User: The target is immunity protein 53 of a polymorphic toxin system, from Actinoplanes xinjiangensis.

Target sequence: MRYLIFFETPDGGWRVPRQTLMTRLSTDWPGATLVPAAEMGVTRQRDVGWTYAEDGADIEGWSATDGSGISLEGDDDLTARFAAWYRSLVPDGITVRFSDEMYSFDVEVPAGASPGEVAELLRTS

Starting nanobody, numbered sequentially along the chain: QVQLVESGGGSVQAGGSLRLSCAASGNISSIYLMGWFRQAPGKEREGVAALNTRSGTTYYADSVKGRFTVSLDNAKNTVYLQMNSLKPEDTALYYCAASRVGFVNTEILNFRADYWGQGTQVTVSA

Predicted structure:
């Protein structure tokens, strides 16, 4: 299943800068591999794509071109870890949502939420 | 609070055109996305087209690309859906929707709608 992490109605149109995302990917996730531009699919509005694998689990992530969120598909624990990580890139005062593609699962990720707390949100939904 | 009122639905023969309108009122300064969903009898509701009210960026479902155009009149706070080359499979109840969030899921063309219109029927006969 694909999950979405995005933020609500930012005053002034704040966005995660592309270079911030790329720098933090390389710093915080040293095993992550960028997806080649040829595989991005222009009609999908994807900007930065990555894959990550750990202990037999894997995940792929994609950022929105306008910096308003990411999508994740893969292992549920890795999903929770990347969601908590993405929340940490967004200022505390901005509301961040964690949803499935149909928005039937749709919760807030509190500022400072740990991967375990996000995993619990995913499990109890 | 935001209200959305659709108009412009109707019956048309295949190959024809219709233009839907969605007038927004209320606290519209909080709206970052406006767009259109549709639901045909016996099918799930699906995204058709969306527009970011800040950047002007537009998004289309693959099934309507090249035939439908979404646009915004900022002075009237009205989003339009110009539907050309209509097909019987375009027959559906069309809903205007608006979101306080600018994020669009382009994989299946969907967005987190906070406000919905009541819908306007489009019927395309063979």
């Amino acid at each position: 299943m694909r999950y979405l992490i995005f933020f609500e109605t930012p005053d002034g149109g704040w966005r995660v800068p592309r270079q911030t995302l790329m720098t933090r990917l390389s710093t915080d996730w040293p095993g992550a591999t960028l997806v080649p531009a040829a595989e991005m699919g222009v009609t999908r509005q994807r900007d930065v794509g990555w894959t990550y694998a750990e202990d037999g689990a894997d995940i792929e992530g994609w950022s929105a071109t306008d910096g308003s969120g990411i999508s994740l598909e893969g292992d549920d624990d890795l999903t929770a870890r990347f969601a908590a990580w993405y929340r940490s890139l967004v200022p505390d005062g901005i509301t961040v949502r964690f949803s499935d593609e149909m928005y039937s699962f749709d919760v807030e990720v509190p500022a400072g939420a740990s991967p375990g707390e996000v995993a619990e949100l995913l499990r109890t939904s | 609070q935001v209200q959305l009122v659709e108009s412009g639905g109707g019956s048309v023969q295949a190959g024809g055109s219709l233009r839907l309108s969605c007038a927004a009122s209320g606290n519209i300064s909080s709206i970052y996305l406006m767009g259109w969903f549709r639901q045909a009898p016996g099918k799930e509701r699906e995204g058709v087209a969306a527009l970011n009210t800040r950047s002007g960026t537009t998004y289309y479902a693959d099934s309507v690309k090249g035939r439908f155009t979404v646009s915004l009149d900022n002075a009237k706070n009205t989003v339009y859906l110009q539907m050309n080359s209509l097909k019987p499979e375009d027959t559906a109840l069309y809903y205007c929707a608006a979101s306080r969030v600018g994020f669009v899921n382009t994989e299946i063309l969907n967005f987190r709608a906070d406000y919905w219109g009541q819908g306007t029927q489009v019927t395309v006969s063979a």

Reply: All structures and binding effects here are model predictions, and experimental measurements might show otherwise.

User: In the first round, does the binder with Y32W and N110T retain, exceed or fall short of the starting design's binding?

Reply: It is predicted to far exceed it and becomes the current lead. In CDR1, W32 gives up the tyrosine's hydrogen bond to the backbone of target P10, but its broader ring rests against both T9 and G13. In CDR3, T110 keeps the hydrogen bond to target E101's backbone and packs against M102 as well as Y103. Either gain in packing could be responsible.

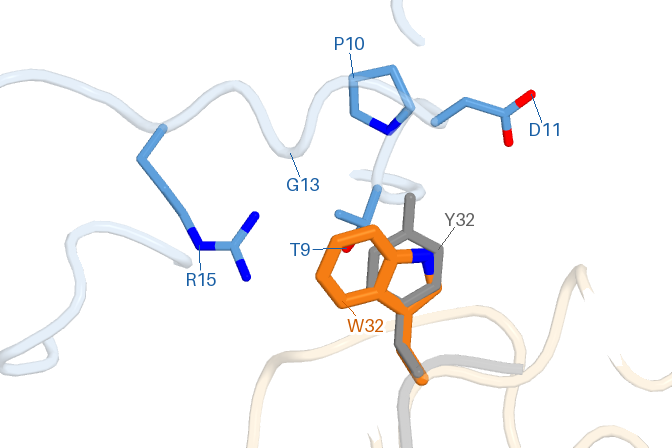
Y32W, with the old side chain gray, the new one orange, and target T9, P10 and G13 blue. Throughout, dashed lines are the polar contacts of just the one model drawn; a bond that most other predictions lack is treated as absent in the text.

User: Do W32T, F103L and F111M weaken or strengthen the current lead's association with the target?

Reply: They weaken it greatly in the prediction, leaving no reliable pose. Binder F111 only grazes the target, but F103, in CDR3, nestles among target L4, F6, A64, S68 and G69. Leucine may fill that largely hydrophobic site poorly, while threonine at 32 lacks tryptophan's broad surface.

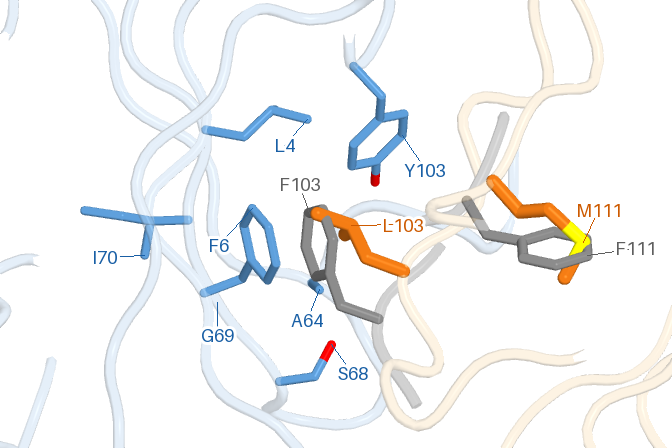
F103L and F111M with target L4, F6, A64 and Y103.

User: How do G102F and T106F rate as modifications?

Reply: Harmful to predicted binding, most likely. Both lie in CDR3. F102 loses the glycine's backbone hydrogen bond to target T9. Where T106 has no stable contact, F106 spreads over target Q45, R46, W62 and nearby strand residues. However, the binder shifts, and its W32, F103 and T110 each lose some packing. The rings may be too bulky to fit without displacing their neighbors.

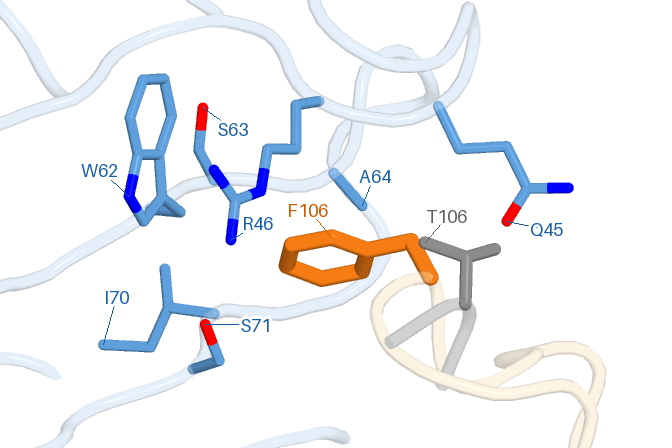
T106F with target Q45, R46, W62 and S71.

User: Does the variant with R100L and N105K match the current lead?

Reply: It is expected to fall far short, with no dependable pose. Both positions are in CDR3, where R100 hardly reaches the target but N105 lies against target L4 and hydrogen-bonds to E101. Lysine might seem to suit that glutamate, yet it may be too long for the space.

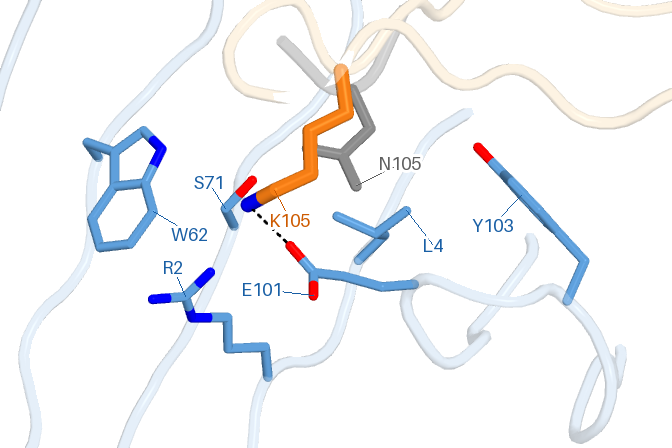
N105K with target R2, L4 and E101.

User: Do R54K, F111R and R112E weaken or strengthen the association?

Reply: They weaken it sharply in the model, which cannot place the binder confidently. R54, in CDR2, and F111 make only glancing contacts. R112, in CDR3, packs against target F6 and Y103 and forms a salt bridge with D106. Glutamate would turn that attraction into repulsion, making it the likeliest culprit.

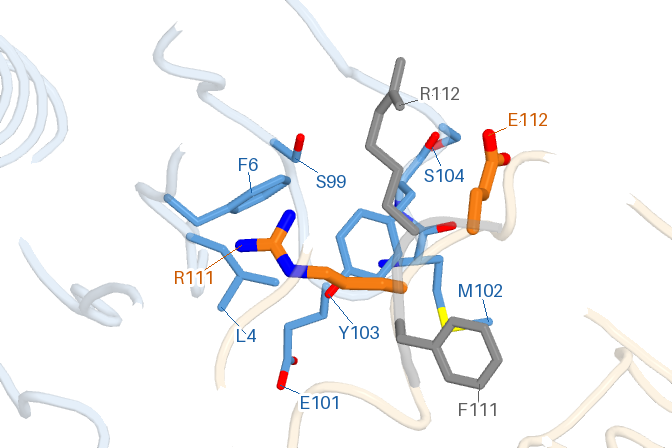
R112E and F111R, laid onto the earlier pose, with target F6, E101 and Y103.

User: How would you rate R54Y, F103Y, I108Y and R112T?

Reply: Very harmful, by the predictions, with no convincing pose. Tyrosine at 103 brings a hydroxyl into a largely nonpolar site, and threonine at 112 cannot form the salt bridge. Tyrosine at 108, in CDR3, adds bulk where isoleucine touches target E101. Their separate effects are unknown.

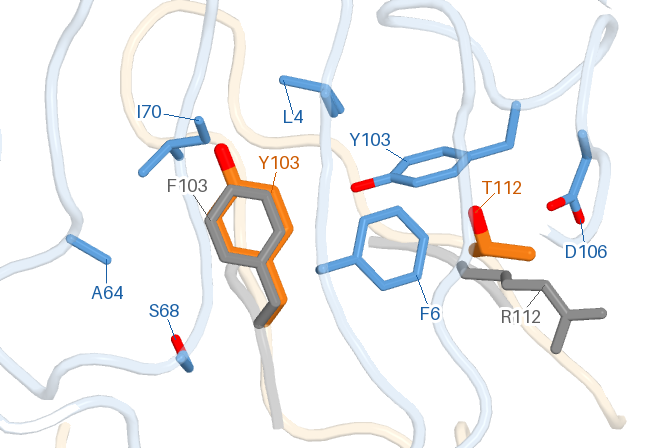
F103Y and R112T, laid onto the earlier pose, with target L4, F6, Y103 and D106.

User: Do I28T, W32K, I108V and T110S preserve binding?

Reply: Predicted binding falls far short of the current lead's. Position 28, in CDR1, has no steady contact either way. K32 gains a salt bridge with target D11 but loses G13. V108 only brushes the target, and S110 loses both the hydrogen bond to target E101 and the packing on M102. The new charge pair apparently cannot offset these losses.

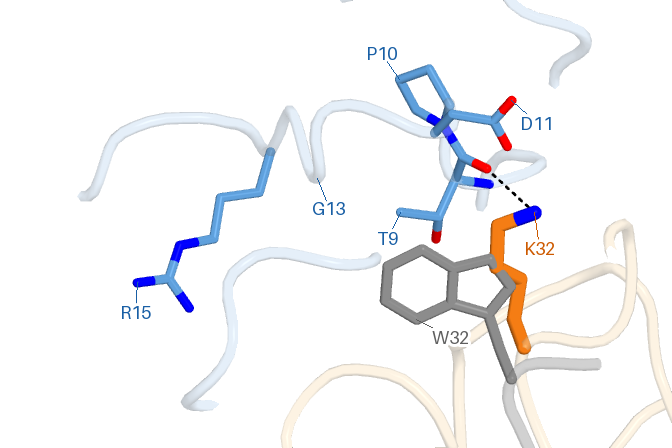
W32K with target T9, D11 and G13.

User: Do R54L, G102A, E107D and F111R strengthen the association or weaken it?

Reply: They are predicted to weaken it severely, and no trustworthy pose emerges. Binder E107, in CDR3, packs against target R2 and pairs with R46, and the shorter aspartate may not reach as well. The other replaced side chains contribute little direct contact, so the cause remains unclear.

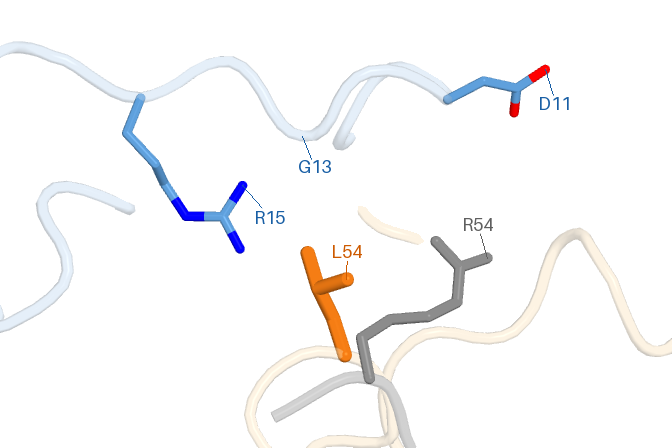
R54L, laid onto the earlier pose, with target D11, G13 and R15.

User: How do E107W, T110F and R112L rate?

Reply: Very harmful, most likely, as the model finds no settled pose. The mutations remove the charges that pair with target R46 and D106, and put a large ring where threonine fits against target E101, M102 and Y103. Crowding and lost salt bridges could both contribute.

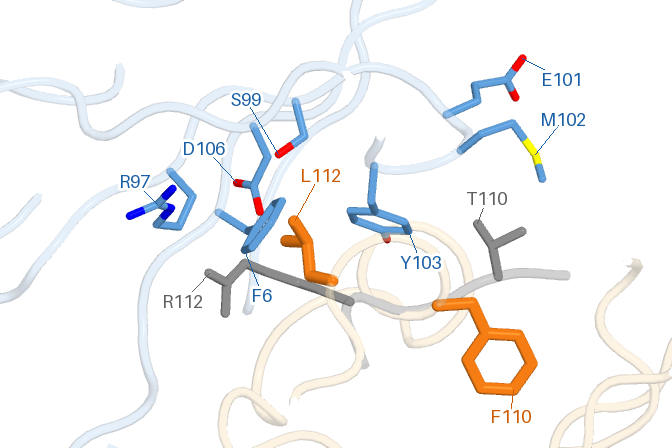
R112L and T110F, laid onto the earlier pose, with target F6, Y103 and D106.

User: Does the T57I and F103P variant exceed the current lead or fall short?

Reply: It falls far short in the prediction, with its placement uncertain. T57, in CDR2, merely skims target Q45. Proline at 103 removes the aromatic ring from the site around target L4 and F6 and constrains the loop's backbone, so it is the stronger suspect.

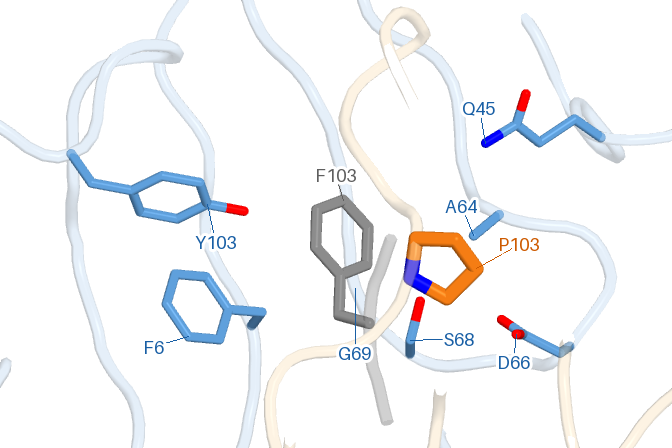
F103P with target F6, A64, S68 and G69.

User: Do Y59K and I108L weaken or strengthen the association?

Reply: They weaken it greatly in the model, leaving no credible pose. Y59, in CDR2, rests against target Q45. Lysine removes that ring and adds positive charge near target R44 and R46, which may be unfavorable. Leucine also changes the shape presented to target E101.

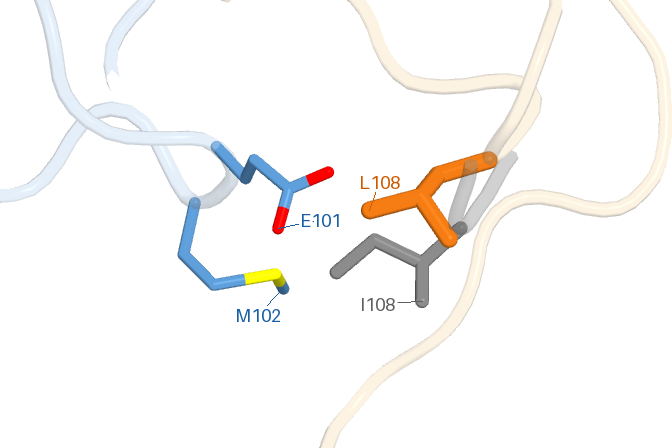
I108L with target E101 and M102.

User: How would you rate Y59R and N105I?

Reply: Very harmful to predicted binding. R59 makes no lasting contact, and I105 still touches target L4 but cannot hydrogen-bond to E101. Binder V104 and T106 gain hydrogen bonds to target Q45, while E107 loses its packing on R2. The result suggests that the ring at 59, the amide at 105, or both are worth more than those new bonds.

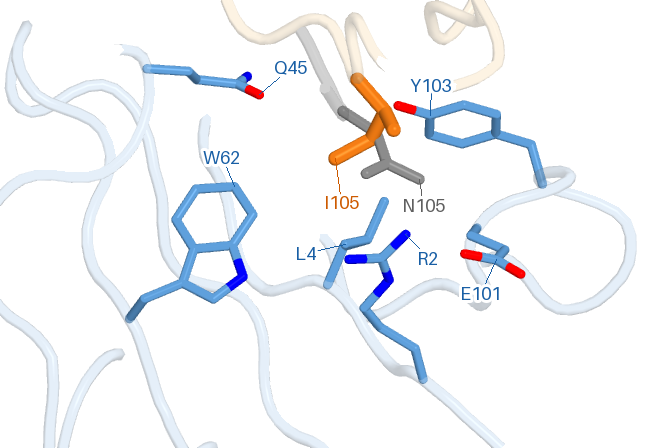
N105I with target L4, Q45 and E101.

User: Do G102N, T106L and E107A retain the current lead's binding?

Reply: They are expected to fall far short of it. N102 adds a backbone hydrogen bond to target S68 and packing on T9, and L106 engages target Q45. But A107 loses the salt bridge to target R46 and scarcely reaches R2, while binder Y59 leaves Q45. Alanine may be too small to cover this patch.

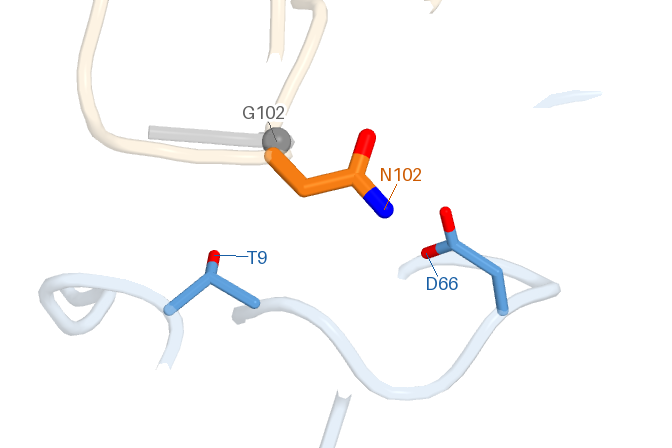
G102N with target T9 and D66.

User: Do T57I, G102V and E107L weaken or strengthen the association?

Reply: They strengthen it in the prediction, and this variant becomes the current lead. I57 has no stable contact. V102 keeps the backbone hydrogen bond to target T9 and adds packing on T9 and R15, perhaps because valine is compact and nonpolar. L107 gives up the salt bridge with target R46 but stays against R2, whose long side chain offers some nonpolar surface. The credit cannot be divided, but that salt bridge appears dispensable.

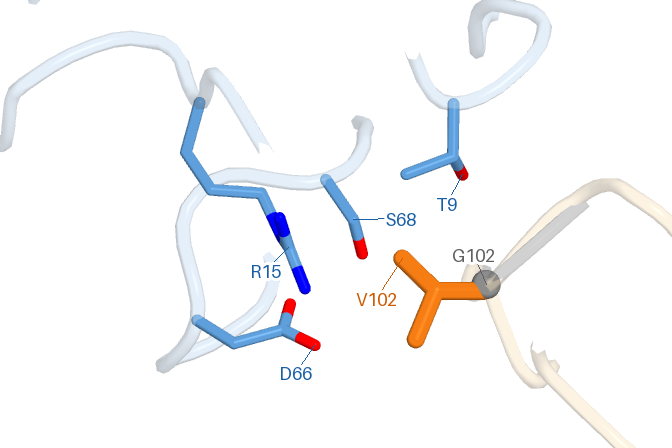
G102V with target T9, R15 and S68.

User: How do I28T, L33I, T106V and I108G rate?

Reply: Beneficial to predicted binding, most likely, and they carry forward into the current lead. The CDR1 positions 28 and 33 have no steady contact before or after. T106 touches target Q45, whereas V106 settles against R46, W62 and A64 and makes a backbone hydrogen bond to S71. G108 gives up packing on target E101. Binder F103 gains target I70 and N105 bonds to S71, while W32 trades T9 and G13 for G12 and V101 loses E8. Replacing threonine's hydroxyl with a methyl, together with glycine's flexibility, may let CDR3 lie closer to the target's strands.

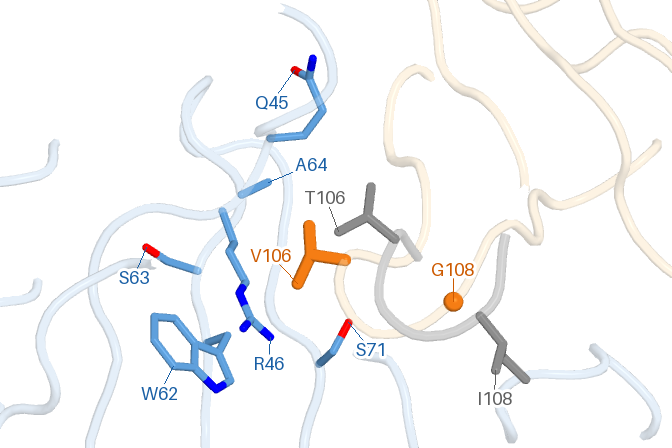
T106V and I108G, with the old binder laid onto the new pose, beside target R46, W62, A64 and S71.

User: Does the variant with R100K, V106Y, L107V and R112K keep pace with the current lead?

Reply: It is predicted to fall far short. K100 loses a faint contact. Y106 still hydrogen-bonds to target S71 but loses A64, and binder N105 loses its own bond to S71. V107 keeps only packing on target R2, where leucine also bonds to R2's backbone and reaches W62 and S71. K112 pairs with target D106, but arginine by now pairs with E8 too. The loop seems sensitive to side-chain shape.

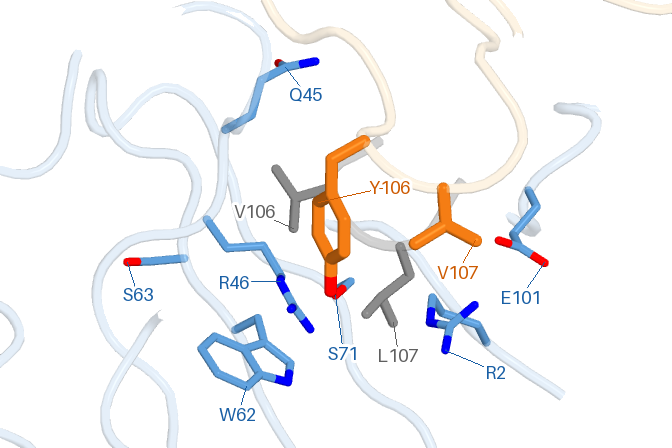
V106Y and L107V with target R2, R46, W62 and S71.

User: Do F111W and R112K weaken or strengthen the association?

Reply: They weaken it greatly in the model. W111 only brushes target Y103, as phenylalanine does. K112 keeps the salt bridge with target D106 and gains a backbone hydrogen bond to Y103, but loses F6 and E8. Arginine's broad, flat tip probably spans this site better, though the tryptophan could also contribute.

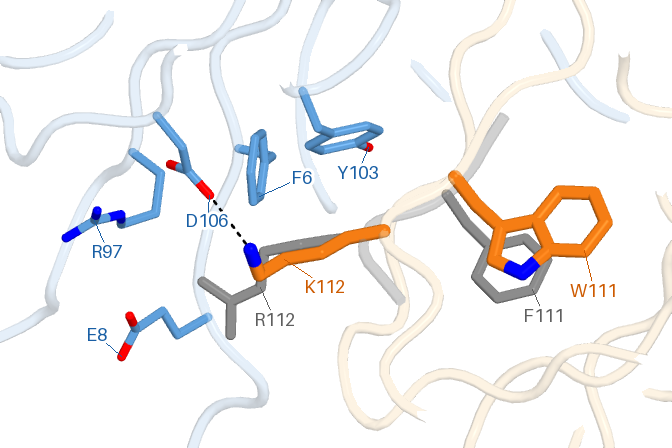
R112K and F111W with target F6, E8, Y103 and D106.

User: How would you rate W32K, V106T, L107E and T110S?

Reply: Very harmful to predicted binding. K32 trades target G12 for P10 and D11. T106 bonds to the backbone of target Q45 instead of sitting against W62 and A64. E107 restores the salt bridge with target R46 but loses W62 and S71, and S110 keeps its hydrogen bond to target E101 without the packing. Binder F103 and N105 also lose their newer contacts. Polar interactions seem a poor exchange for the close nonpolar fit.

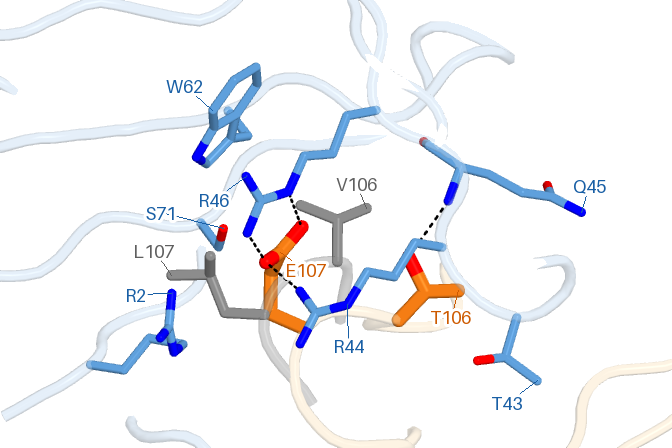
L107E and V106T with target R2, Q45, R46 and W62.

User: Which design is best overall?

Reply: The design from round 15, predicted to bind far better than the start, with a confidently modelled interface. It carries I28T, Y32W, L33I, T57I, G102V, T106V, E107L, I108G and N110T.

Final sequence: QVQLVESGGGSVQAGGSLRLSCAASGNTSSIWIMGWFRQAPGKEREGVAALNTRSGITYYADSVKGRFTVSLDNAKNTVYLQMNSLKPEDTALYYCAASRVVFVNVLGLTFRADYWGQGTQVTVSA

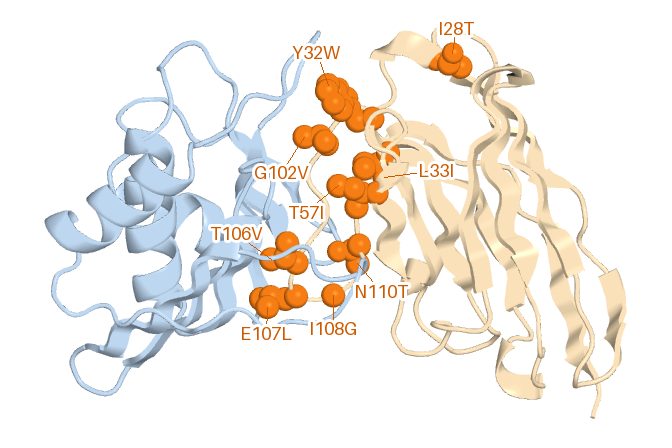
The final complex, with the target pale blue, the binder pale orange and the mutated side chains as orange spheres.

User: What does this target want from a binder?

Reply: The predictions favor an interface carried by CDR3, though the grouped mutations make each preference an inference. They favor phenylalanine at binder position 103 for the site around target L4, F6 and I70, and arginine at 112 to span target F6, Y103, E8 and D106. Asparagine at 105 and threonine at 110 supply compact hydrogen bonds to target E101. Valine at 106 and leucine at 107 give a nonpolar fit around target W62, with backbone bonds to S71 and R2. Valine at 102 and glycine at 108 accompany the gains, while binder W32 and Y59 provide aromatic support at the edges.

The predictions disfavor replacing binder F103, N105 or R112, even with similar residues, putting bulky rings at 102, 106 or 110, and giving up close packing at 32 or 107 for a salt bridge.